Designing a minibinder for a Rhodosorus marinus glutaredoxin domain

The target is a glutaredoxin domain-containing protein from Rhodosorus marinus, and the sequence used may cover just one domain.

Target sequence: MAARNTEMIFKDCLRESVVIFCTSSCNSTREVRYELAVAREGIPGVRKSTVVHLDRIRGGRALRKYLVETTNVKSGPIVFIDGKLVGSADEVKRLYRAGELRGMIAEAVRKSRLRRGHSSSVQYDSQLPIVSQDA

The site is largely helical. One stretch of the target presents R30, E31, Y34, E35, V38 and A39, and another presents K93, Y96 and R97. Loop residues such as E41, G99, L128 and I130 lie alongside.

The binder has 84 residues and meets the site with helix 1 and helix 3.

Starting binder: MEEFWRLYDEAMAEAFRLQDAAEARRRGESRESAPDLLERLERFERAVAEVYRLAREQGASESILRSLRIHLRFARRQIRALRA

All structures and outcomes here come from computation, not experiment. Each round mutates the best binder so far, called the reference.

Round 1. Binder M12, in helix 1, only grazes target Y34. What does M12Q do? Prediction: the variant is far superior by the score and becomes the reference. Q12 packs against Y34 and hydrogen-bonds to target E31, though binder H71 loses its bond to Y34. An amide probably suits this partly charged surface better than methionine.

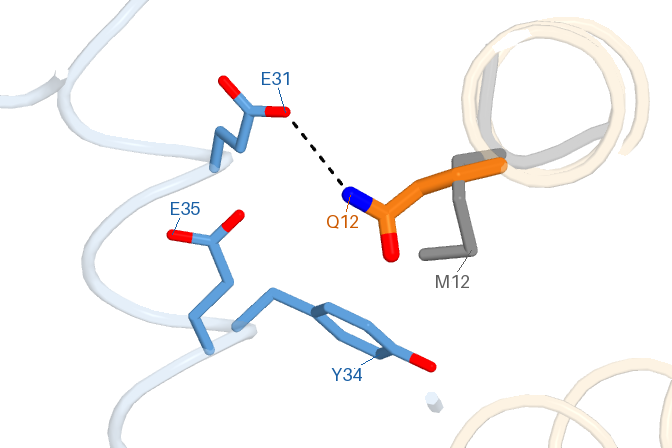
M12Q beside target E31, Y34 and E35, with the old side chain gray, the new one orange and the target's residues blue. Only one of the repeated predictions is pictured each time, with dashes for its possible hydrogen bonds; the discussion ignores those that don't recur across predictions.

Round 2. In helix 1, Q19 hydrogen-bonds to target R30, and D20 forms a salt bridge with it. How do Q19M and D20N fare together? Prediction: a large loss, with no reliable placement on the target. Removing both a polar partner and a negative charge from R30 may be responsible, but the mutations cannot be judged separately.

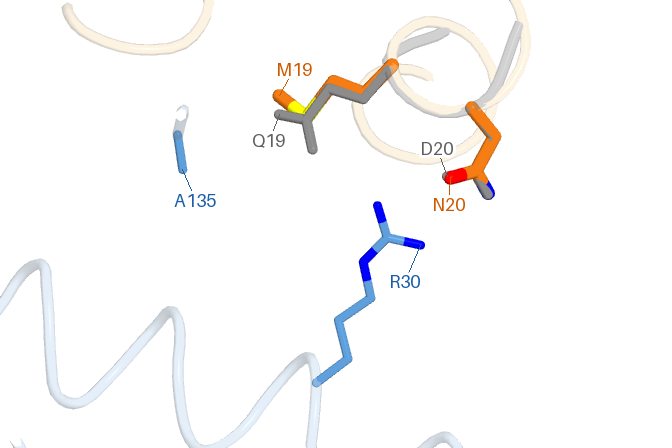
Q19M and D20N, overlaid on the earlier pose, near target R30 and A135.

Round 3. W5 in helix 1 rests against target R97, and H71 in helix 3 against target Y34. What follows from W5D with H71Y? Prediction: the pair ranks worse. Y71 still packs on Y34, but D5 hardly reaches R97, and binder Y8 and Q12 lose their hydrogen bonds. A short acid may be a poor substitute for a ring, though either mutation could be at fault.

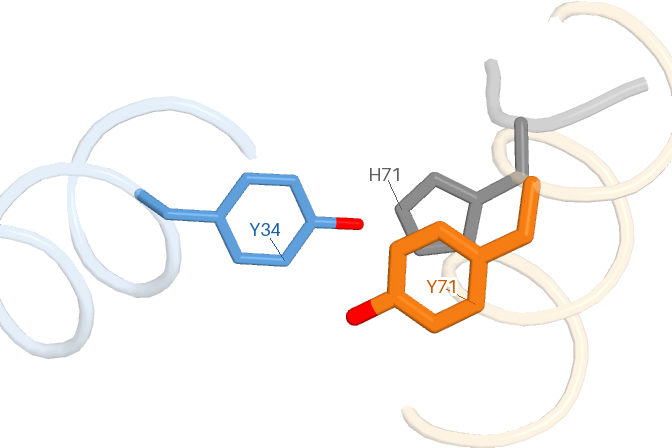
H71Y beside target Y34.

Round 4. S67, in helix 3, hydrogen-bonds to target Y34 and packs against Y34 and V38. Can S67V take its place? Prediction: it ranks far worse and yields no dependable pose. Valine lacks the hydroxyl and adds branched bulk, either of which could disrupt this close approach.

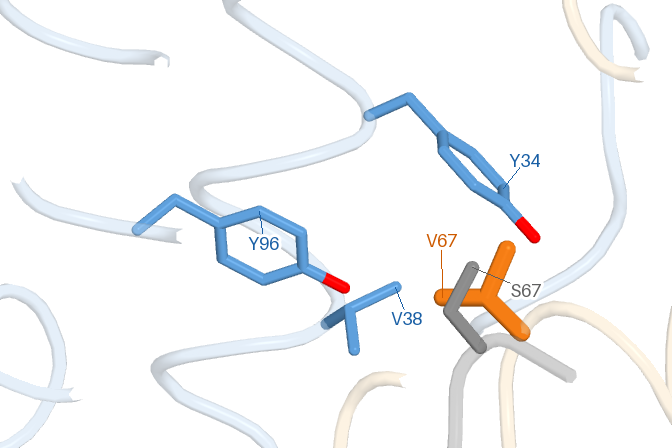
S67V among target Y34, V38 and Y96.

Round 5. Binder D20 pairs with target R30. What happens when D20E lengthens the acid by one carbon? Prediction: a large loss. E20 keeps the salt bridge, so the contacts do not explain the result. The right charge alone appears insufficient.

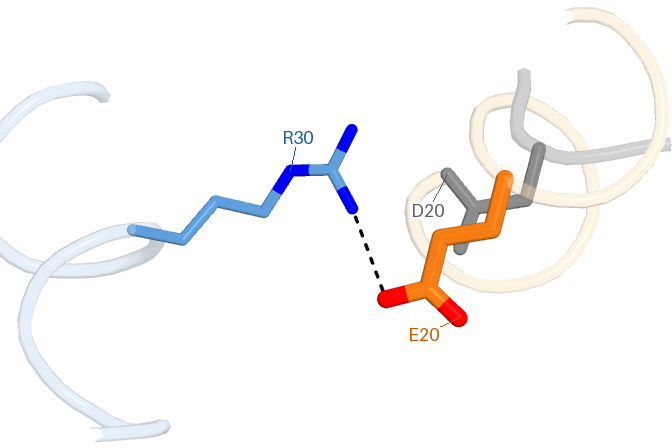
D20E beside target R30.

Round 6. Binder W5 lies against target R97. How does another aromatic, W5Y, compare? Prediction: it is inferior by the score. Y5 still packs on R97, but neighboring contacts rearrange, with gains at binder S61 and S63 and lost hydrogen bonds at Y8 and S67. Tryptophan's broader ring may hold this end in a better position.

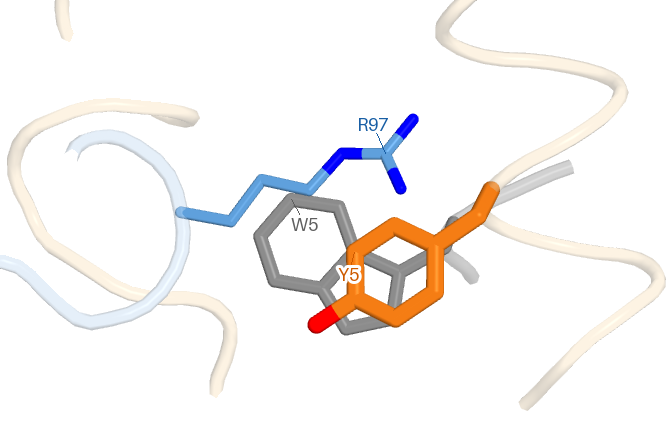
W5Y beside target R97.

Round 7. S63, in helix 3, sits against target Y96. What is the effect of S63Q? Prediction: it is expected to diminish binding sharply. Q63 packs on target A39 and Y96 and hydrogen-bonds to the Y96 backbone. These added contacts do not explain the loss, though glutamine may be too long for the space.

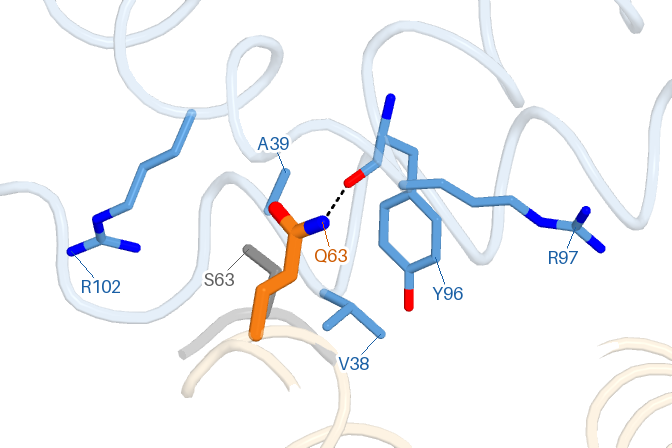
Target V38, A39, Y96, R97 and R102 around S63Q.

Round 8. Binder S61, in a loop, just brushes target G99, while D20 bridges to target R30. What comes of combining D20E and S61M? Prediction: the variant ranks far worse and has no trustworthy pose. D20E alone already gives a large loss, so this says little about methionine at 61.

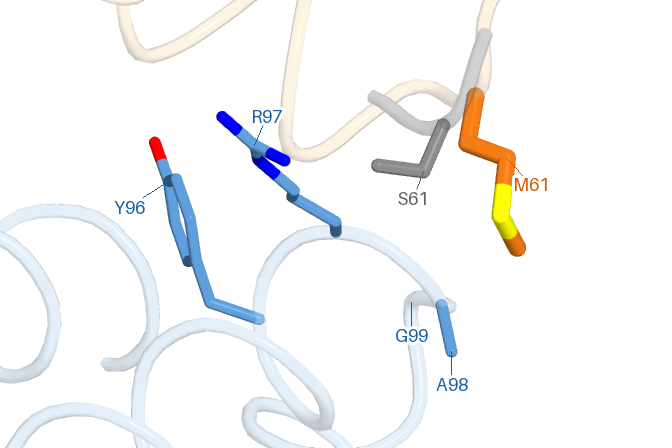
S61M near target Y96, R97, A98 and G99.

Round 9. Y8, in helix 1, packs against and hydrogen-bonds to target Y96, while H71 touches target Y34. How do Y8L and H71K perform? Prediction: a large loss, with the binder's placement uncertain. Both mutations remove a ring from beside a target tyrosine, which may matter, but their shares are unknown.

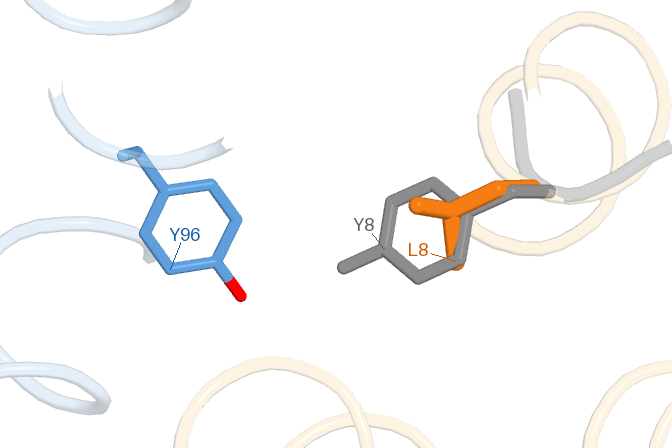
Y8L, superimposed on the earlier pose, beside target Y96.

Round 10. Binder Y8 offers target Y96 both a ring and a hydroxyl. What does Y8W change? Prediction: it is far inferior by the score. W8 keeps the packing but loses the hydrogen bond, and binder Q12 loses its bond to target E31. Tyrosine's size and hydroxyl probably both suit this spot.

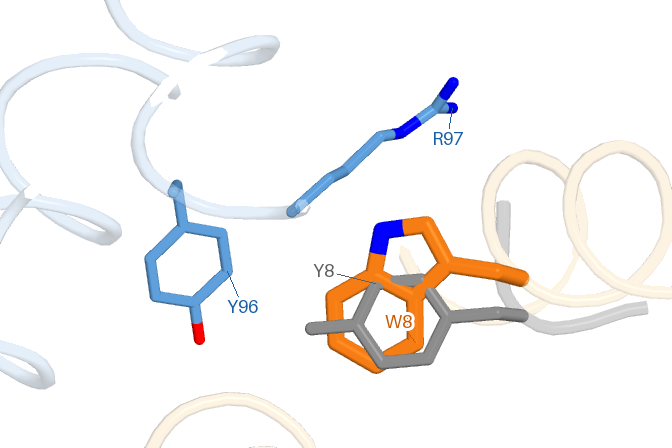
Y8W beside target Y96 and R97.

Round 11. R66, in helix 3, packs on target V38 and E41 and hydrogen-bonds to the V38 backbone, but lies near the like charge of target R102. Where does R66N rank? Prediction: it ranks worse. N66 makes a hydrogen bond to E41 in place of those contacts. Arginine's reach seems to be worth more than relief from repulsion.

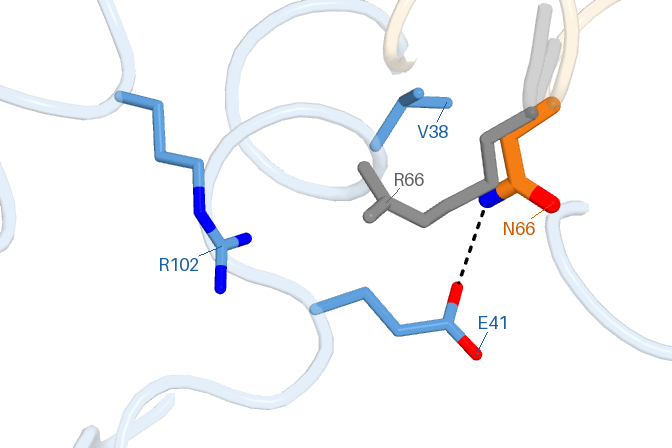
R66N with target V38, E41 and R102.

Round 12. Binder S61 skims target G99, and S63 rests on target Y96. What do S61N and S63T do together? Prediction: a gain, and both pass into the reference. N61 hydrogen-bonds to the target R97 backbone, and T63 keeps the Y96 packing. New hydrogen bonds also link binder F16, S67 and H71 to target R30, Y96 and Y34, respectively. The binder may sit more snugly, but neither mutation can be credited alone.

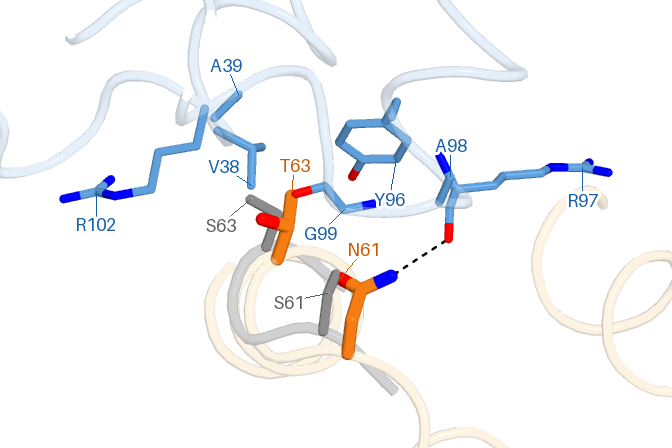
S61N and S63T near target V38, A39, Y96, R97 and G99.

Round 13. F16, in helix 1, covers target R30, E31 and Y34, and its backbone hydrogen-bonds to R30. How does F16L compare? Prediction: it is modelled to diminish binding. L16 retains packing on R30 and Y34 but loses the other contacts, and binder S67 loses its bonds to both target tyrosines. Leucine probably covers this patch less fully.

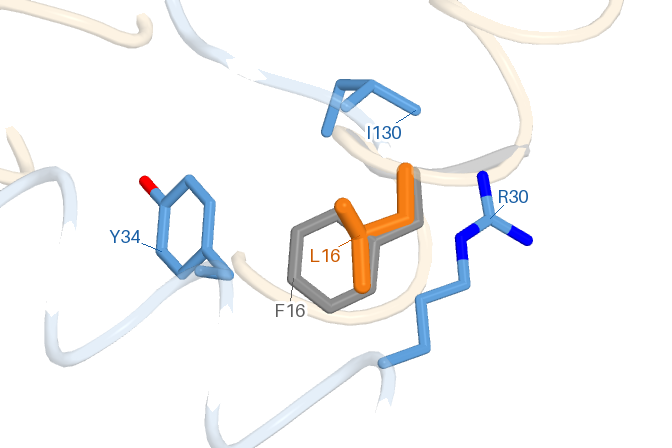
F16L near target R30, Y34 and I130, with the old binder laid onto the new pose.

Round 14. Binder H71 packs against target Y34 and now hydrogen-bonds to it again. What results from H71F? Prediction: it is superior by the score and becomes the reference. F71 keeps the packing without the bond. Binder Q12 switches from target E31 to E35, R66 bonds to the target V38 backbone, and I70 gains contact with target L128. A nonpolar ring apparently serves better here than a polar one.

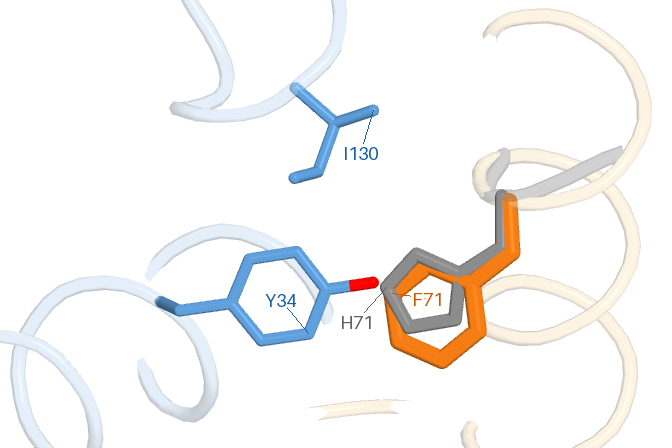
H71F near target Y34 and I130, with the old binder laid onto the new pose.

Round 15. E23, in helix 1, has no lasting contact with the target. What does the charge reversal E23K do? Prediction: essentially no change, so the reference stays. K23 also finds no steady partner, which probably explains the tolerance, although binder I70 loses touch with target L128.

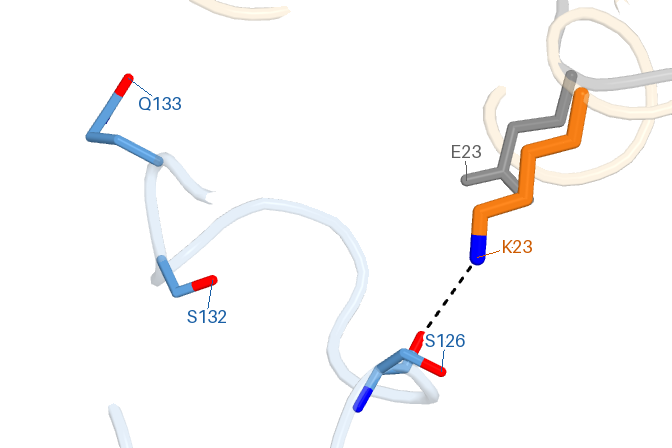
E23K with target S126, S132 and Q133.

Round 16. Binder Q19 hydrogen-bonds to target R30 and touches I130, while binder T63 nestles against target V38, A39 and Y96. How do Q19D and T63N fare? Prediction: the pair ranks worse. D19 forms a salt bridge with R30 and packs on I130 and V131, while N63 loses V38. Losing threonine's compact fit may outweigh the new bridge, but neither mutation is tested alone.

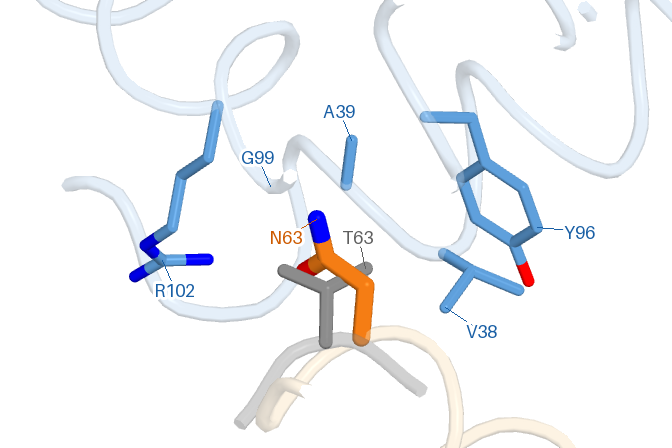
T63N among target V38, A39, Y96, G99 and R102.

Round 17. I70, in helix 3, touches target L128 and I130. What happens with the larger I70W? Prediction: a near tie, and the mutation is not kept. W70 packs on target Y34, V38 and E41 instead, apparently trading one surface for another of similar value.

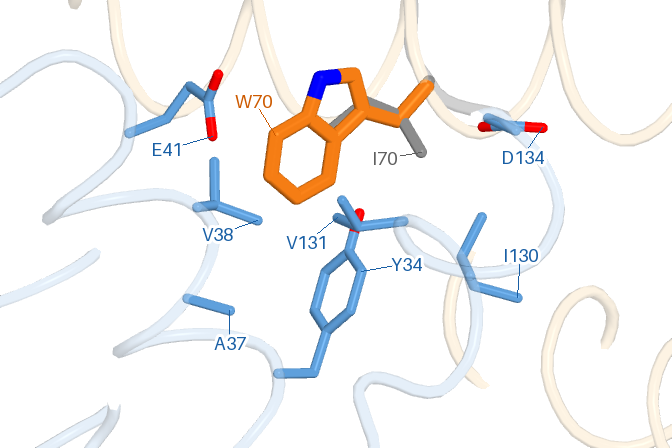
I70W with target Y34, V38, E41 and I130.

Round 18. D9, in helix 1, forms salt bridges with target K93 and R97, whereas R77, in helix 3, has no steady target partner. What do D9W and R77H bring? Prediction: a large loss. The binder adopts a different pose, with W9 against target V38, A39 and R102, and H77 still unengaged. Losing the acidic anchor is a plausible cause, though it is not isolated.

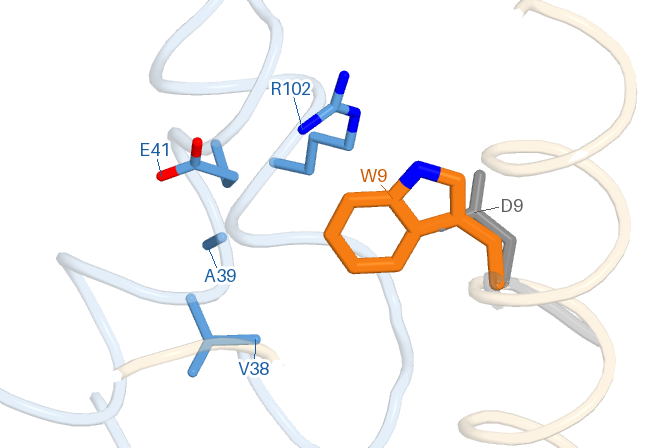
D9W near target V38, A39, E41 and R102, with the old binder laid onto the new pose.

Round 19. Binder Q12 packs on target Y34 and hydrogen-bonds to E35, while binder F16 covers target R30, E31, Y34 and I130. How do Q12R and F16Y perform together? Prediction: they are far inferior by the score. R12 forms salt bridges with E31 and E35 but approaches the positive target K93, and Y16 no longer packs on E31 or I130. Repulsion, lost packing or both may outweigh the bridges.

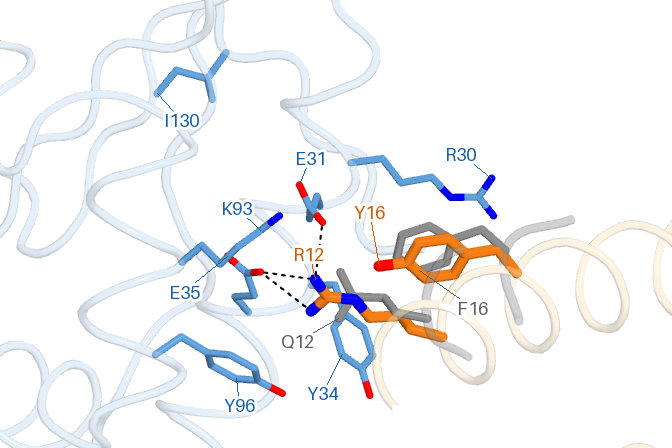
Q12R and F16Y among target R30, E31, Y34, E35, K93 and I130.

The best design is the reference from round 14, carrying M12Q, S61N, S63T and H71F. It ranks far better than the start, and its interface is predicted with confidence.

Final binder: MEEFWRLYDEAQAEAFRLQDAAEARRRGESRESAPDLLERLERFERAVAEVYRLAREQGANETILRSLRIFLRFARRQIRALRA

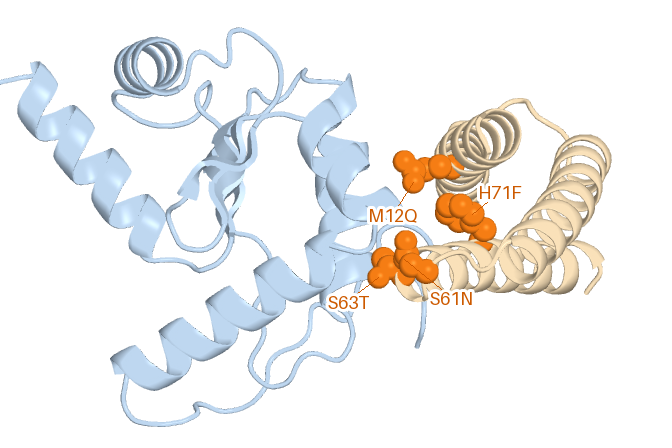
The final complex, with the target pale blue, the binder pale orange and side chains that differ from the start as orange spheres.

The predictions favor a binder that surrounds target Y34 and Y96 with rings and compact polar groups. On helix 1, that means tryptophan at 5 against target R97, tyrosine at 8 against Y96, glutamine at 12 between Y34 and the nearby glutamates, and phenylalanine at 16 over R30 and Y34. The modelled interface also uses aspartate at 9 for target K93 and R97, with glutamine at 19 and aspartate at 20 for R30.

Along helix 3 and the preceding loop, the predictions favor asparagine at 61 together with threonine at 63, a long arginine at 66, a small hydroxyl-bearing serine at 67 and a nonpolar phenylalanine at 71. Binder positions 23 and 70 tolerate the substitutions tried.

They argue against shrinking the rings at binder positions 5 and 16, replacing the tyrosine at 8, lengthening 20 or 63, shortening 66, or putting valine at 67. An extra salt bridge or hydrogen bond does not guarantee a predicted gain, because fit to this surface appears to matter as much as charge.